A phenylalanine, set in a helix between a leucine and a nearby aspartate, marks the site studied here on an HTH cro/C1-type domain-containing protein. The binder is a nanobody of 123 residues. None of these designs has been made or assayed, so all structures and binding effects are predictions.

Target sequence: MQNGRMHNRIALFRNDRNVSRRELAEAVGVNPQTIGYLERGDYNPSLELGLKIAAYFDVPVDLIFSLAPFPSLTDALRRAGDA

Starting nanobody: EVQLVESGGGLVQPGRSLTLSCAASGFTISVNLLGWYRQAPGKQRELVAAILLGVTYYADSVKGRFTISRDNAKNSIYLQMNSLRPEDTALYYCAISDPESLRNLGVDTYDYWGQGTQVTVSS

Numbering runs sequentially along each chain, not by an antibody scheme. The phenylalanine, target F13, meets binder V31 in CDR1 and L53 in CDR2. Binder L33, L52, V55 and Y57 gather around L73 and L77 of a helix near the target's C terminus. Binder R70, in the framework, forms a salt bridge with target D16, as does binder R103, in CDR3, with target D62. Each mutant is built on the best design so far and compared with it.

Mutant 1 combines L52I in CDR2, where leucine contacts target L73, with G106S in CDR3, where glycine grazes target A76, R79 and A80. The predicted effect is neutral for binding. I52 reaches both target L73 and L77, but S106 has no stable partner and binder V31 loses target V59. Gains and losses may cancel, and the starting design stays.

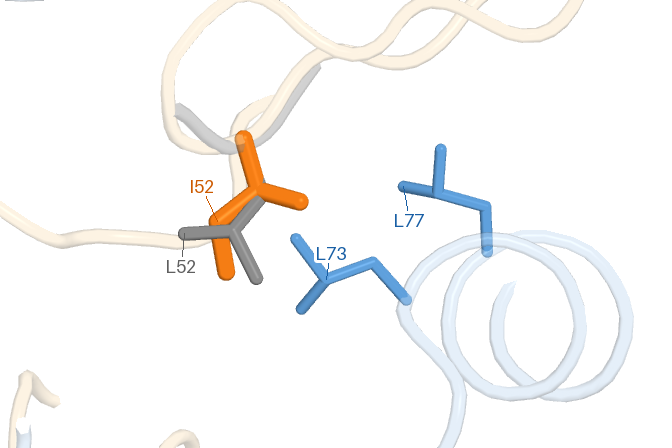
L52I beside target L73 and L77, with the old side chain gray, the new one orange and target residues blue. Dashes in these pictures mark polar contacts in a single prediction; the discussion ignores those that don't recur across predictions.

Mutant 2 carries L53K, L105G and Y110R. Binder L53 rests against target F13, D16 and L73, while L105 and Y110 in CDR3 brush target R79 and A80, respectively. As far as predicted binding goes, the set is highly detrimental. The binder can no longer be placed reliably, perhaps because a charge is costly between hydrophobic target side chains.

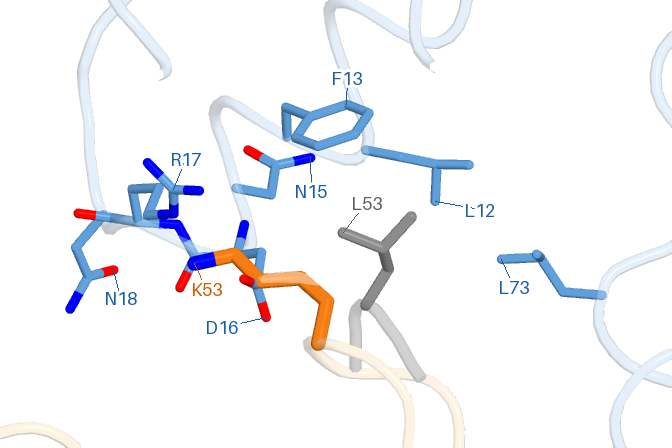
L53K laid onto the earlier design's pose, near target F13, D16 and L73.

Mutant 3 removes the same side chain with L53G and adds P99F and Y110I in CDR3, whose original residues skim target L63 and A80. Once these are introduced, the nanobody is expected to become a weaker binder. F99 meets target F13 and L63, but G53 only grazes target L12. The new ring apparently cannot make up for the contacts lost.

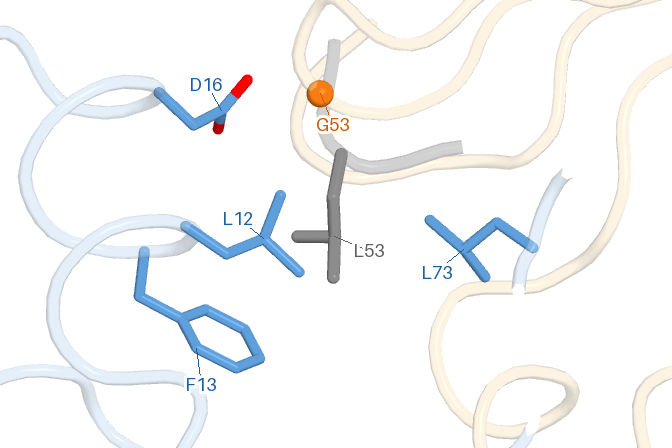
L53G with target L12, F13, D16 and L73.

Mutant 4 joins L53R to S30E and L33V in CDR1, where S30 lightly touches target R17 and L33 lies against target L77. Introduced into the best design so far, they produce a large loss in computed binding. No dependable pose emerges. Arginine might seem a partner for target D16, but it probably suits the hydrophobic surroundings poorly.

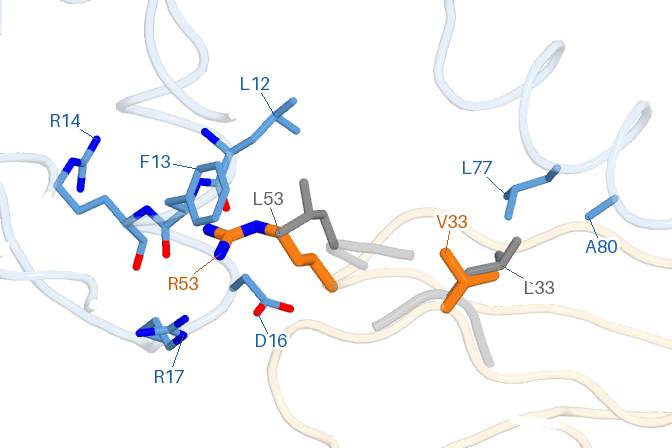
L53R and L33V laid onto the earlier design's pose, near target F13, D16 and L77.

Mutant 5 alters CDR2 with A50F, L53I and Y57F. Alongside L53, binder A50 grazes target L77, and Y57 lies against target L77 and R78. Once these substitutions are made, the binder is predicted to grip far more loosely. Its placement is uncertain, so crowding by F50 and a poor fit of the β-branched isoleucine are only possibilities.

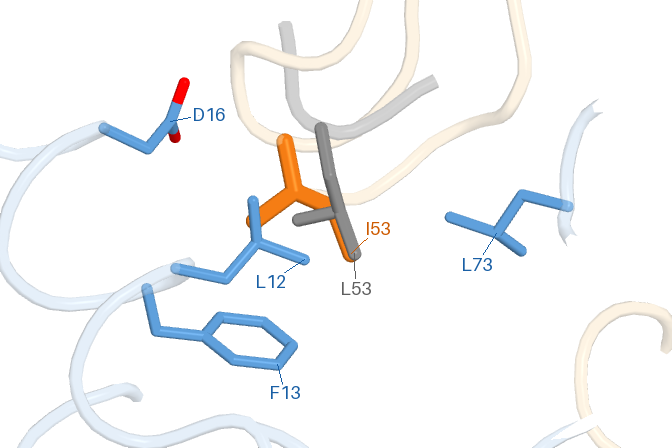
L53I with target L12, F13, D16 and L73.

Mutant 6 contains L53M, G54E and R103N. Binder G54 sits at the edge of target D16, and R103 contacts target P60 and D62. The modelled effect is unfavorable for binding, with no trustworthy pose. Glutamate could repel target D16, and asparagine cannot form a salt bridge, so methionine need not be the cause.

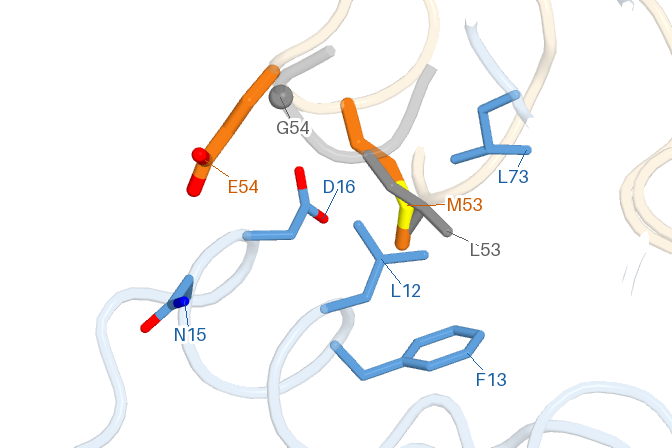
L53M and G54E near target F13, D16 and L73.

Mutant 7 changes CDR3 through R103Y, L105M and G106W, replacing the partner of target D62 and two residues that brush target R79. For binding to the target, the combination is predicted to be detrimental. Y103 meets target P60 and L63, M105 reaches target P71, and W106 only skims target R79. The added nonpolar contact probably fails to repay the lost salt bridge.

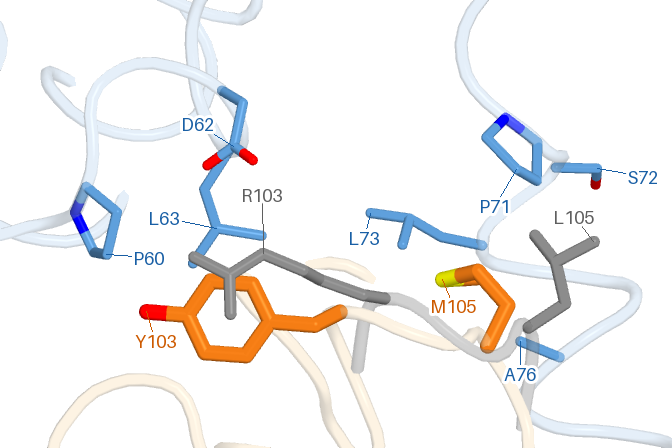
R103Y and L105M near target P60, D62, L63 and P71.

Mutant 8 pairs I51M, at a CDR2 residue grazing target L77, with L53N, at the leucine between target F13 and L73. With both introduced, the nanobody becomes a much weaker binder in the model and has no reliable pose. A short polar amide is plausibly a poor replacement for leucine here. The starting design remains the best so far.

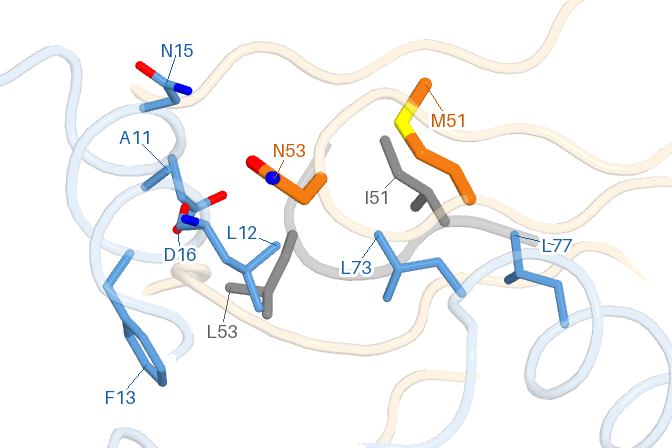
L53N and I51M near target F13, D16, L73 and L77.

Mutant 9 combines L52I, N104T and L105G. Binder L52 contacts target L73, N104 has no stable partner, and L105 brushes target R79. Introduced together, they produce a gain in predicted binding and are carried forward. I52 adds target L77, T104 and G105 skim target P71, and binder L47, V55 and Y57 extend their contacts, although L33 and Y37 lose theirs. Since L52I gives no net gain in mutant 1, the CDR3 pair may matter, perhaps by letting the loop settle differently.

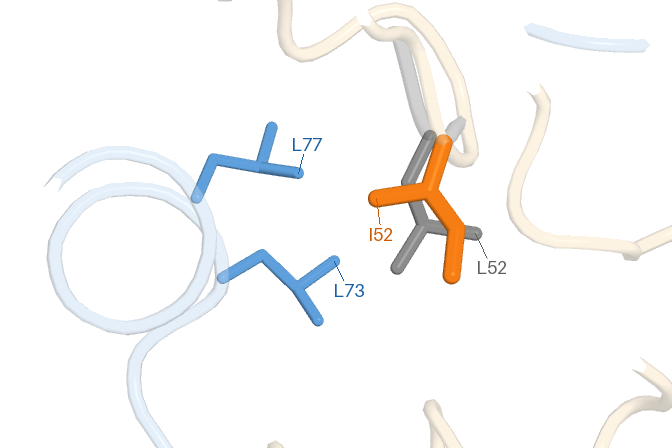
L52I with target L73 and L77.

Mutant 10 carries V31I, Y57K and Y110M. Binder V31 now contacts target F13, Y57 spans target L77, R78 and G81, and Y110 has no lasting contact. Once these are made, the binder is expected to grip about as tightly as the best design so far, which is retained. I31 keeps target F13, and K57 keeps target L77 and R78. Binder L33 gains target A76, L77 and A80, but losses at binder V55, L102 and V107 may offset this.

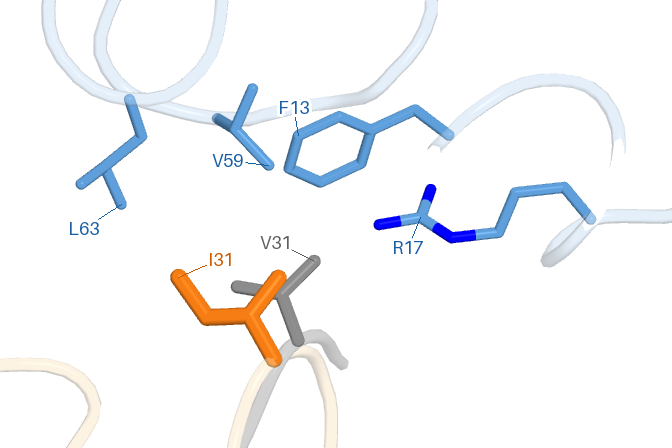
V31I with target F13, R17, V59 and L63.

Mutant 11 pairs V55A with G105N. Binder V55 covers target L73, T74 and L77, while G105 skims target P71, A76 and R79. The computed effect is unfavorable for binding. N105 makes a backbone hydrogen bond to target R79, but A55 retains only target L73. Alanine is probably too short to cover this helix face, though asparagine may also cost something.

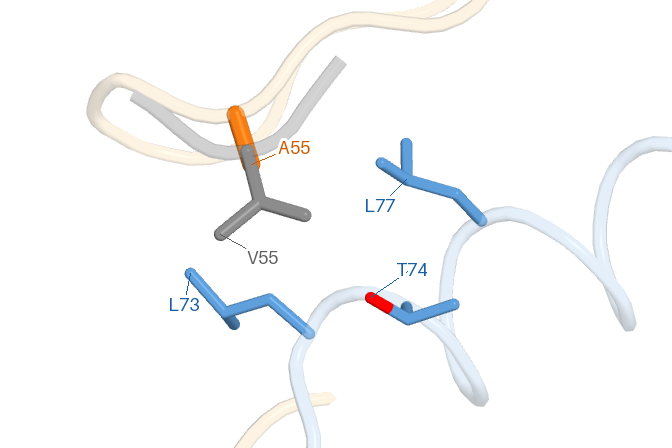
V55A with target L73, T74 and L77.

Mutant 12 contains S30Y, R103K and T104M. Binder S30 and T104 graze target R17 and P71, and R103 pairs with target D62 while touching L63. As far as predicted binding goes, the set is detrimental. Y30 reaches target V59 and K103 preserves the salt bridge, but M104 makes no stable contact and binder L102 loses its backbone hydrogen bond to target R9. Conserving a charge may not conserve the seating of the loop.

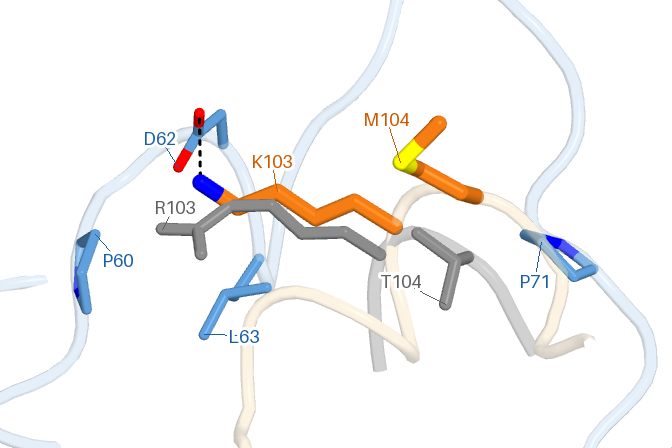
R103K and T104M near target P60, D62, L63 and P71.

Mutant 13 combines Y57K, S97A and Y110M. Binder Y57 contacts target L77, R78 and G81, whereas neither CDR3 residue has a steady partner. Once these are introduced, the nanobody is predicted to become a tighter binder, and all three are kept. K57 holds target L77 and R78, presumably through its aliphatic stem, M110 brushes target A83, and binder L33 gains target A76, L77 and A80. The only differences from mutant 10 are having S97A and lacking V31I. A97 makes no stable target contact, so any benefit from it is likely indirect.

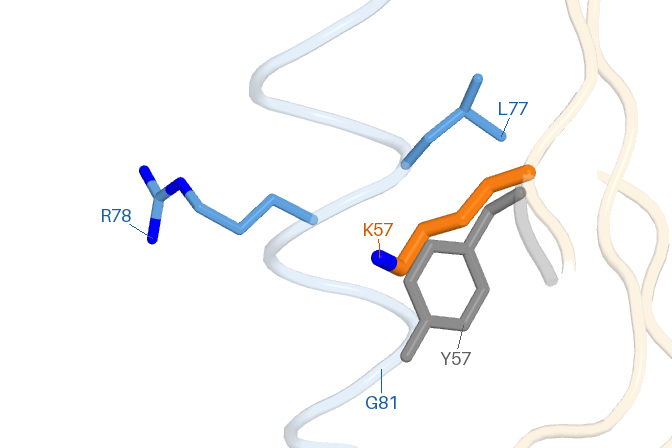
Y57K with target L77, R78 and G81.

Mutant 14 applies L33Y to the leucine against target A76, L77 and A80, and M110I to the methionine near target A83. Introduced into the best design so far, they produce a large loss in modelled binding. Y33 keeps target L77 and A80 but loses A76, and I110 disengages. A rigid phenol may fit this close, nonpolar surface less well than leucine.

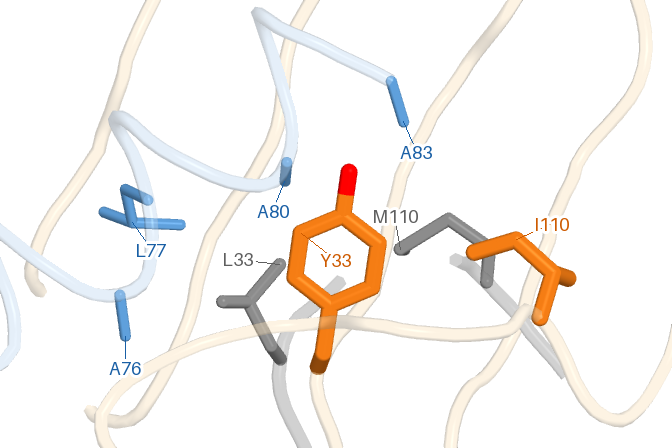
L33Y and M110I near target A76, L77, A80 and A83.

Mutant 15 combines L33Y with I51T and P99Q, at residues that graze target L77 and L63. Once these are made, the binder is expected to grip more loosely. Q99 makes fuller contact with target L63 and T51 changes little, while Y33 again misses target A76. The shared tyrosine is the likeliest cause, although neither mutant isolates it.

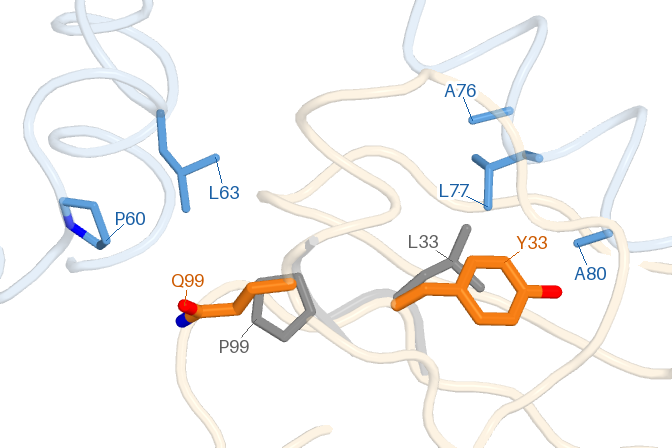
L33Y and P99Q near target L63, A76, L77 and A80.

Mutant 16 pairs V31T with G105L. In the best design so far, V31 contacts target F13 and V59, and G105 makes a backbone hydrogen bond to target R79. The predicted effect is unfavorable for binding. T31 adds target L63, L105 trades the hydrogen bond for contact with target P71, and binder L33 loses target A76 and A80. Leucine may displace the loop, or the threonine hydroxyl may be costly to bury.

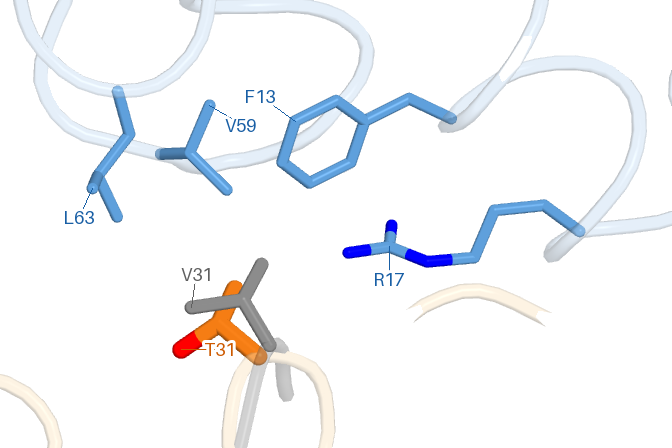
V31T with target F13, R17, V59 and L63.

Mutant 17 joins V31I, at the same contact with target F13 and V59, to S101V, at a CDR3 serine without a steady partner. For binding to the target, the pair is predicted to be beneficial, and both are carried forward. I31 retains only target F13, V101 brushes target P71 and A76, and binder V107 gains target R79. Better seating of CDR3 is a plausible reason, but the two contributions cannot be separated.

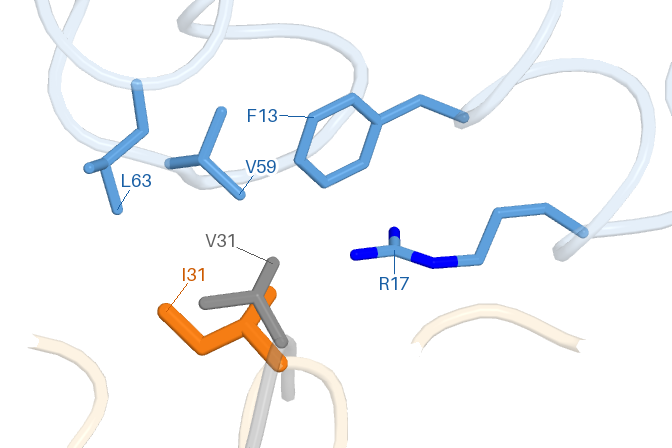
V31I with target F13, R17, V59 and L63.

Mutant 18 carries I31T, K57Y and G105L. Binder I31 contacts target F13, K57 lies against target L77 and R78, and G105 skims target P71, A76 and R79. Once these are introduced, the nanobody is computed to become a far weaker binder. T31 keeps target F13 and L105 meets target P71, but Y57 loses target R78. Binder G54 also loses a backbone hydrogen bond to target D16, and binder L33 and V107 shed contacts. As in mutant 16, threonine at 31 with leucine at 105 seems to unsettle the wider interface.

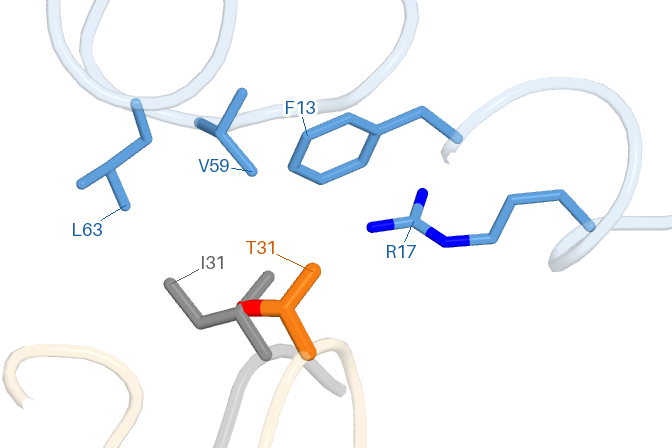
I31T with target F13, R17, V59 and L63.

The best design overall is mutant 17, which differs from the start by V31I, L52I, Y57K, S97A, S101V, N104T, L105G and Y110M. It is predicted to bind far better than the starting nanobody, and its interface is modelled with confidence.

Final sequence: EVQLVESGGGLVQPGRSLTLSCAASGFTISINLLGWYRQAPGKQRELVAAIILGVTKYADSVKGRFTISRDNAKNSIYLQMNSLRPEDTALYYCAIADPEVLRTGGVDTMDYWGQGTQVTVSS

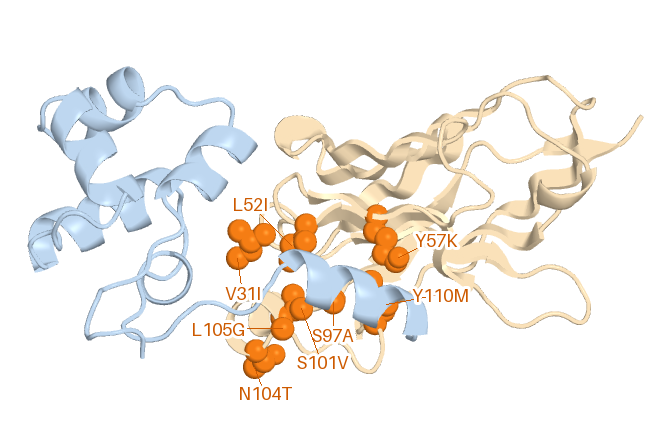
The final complex, with the target pale blue, the binder pale orange and side chains that differ from the start as orange spheres.

Against this target, the predictions favor aliphatic side chains fitted closely to F13 and to the helix from L73 to A80. Binder L53 spans target L12, F13, D16 and L73, and every mutant replacing it fares worse, although it is never changed alone. Around it, the favored binder has valine or isoleucine at 31, leucine at 33, isoleucine or leucine at 52, valine at 55 and lysine at 57, with Y37, L47 and V107 meeting target A80. Polar anchors complete the interface: binder R70 and a backbone hydrogen bond from G54 hold target D16, binder R103 pairs with target D62, and binder L102 makes a backbone hydrogen bond to target R9.

The predictions also favor glycine at binder position 105. With the caution that all substitutions come in groups, they argue against replacing binder L53 or R103, shortening V55, or placing tyrosine at 33 or threonine at 31. They give little reason to add bulk for a new contact at the expense of those already in place.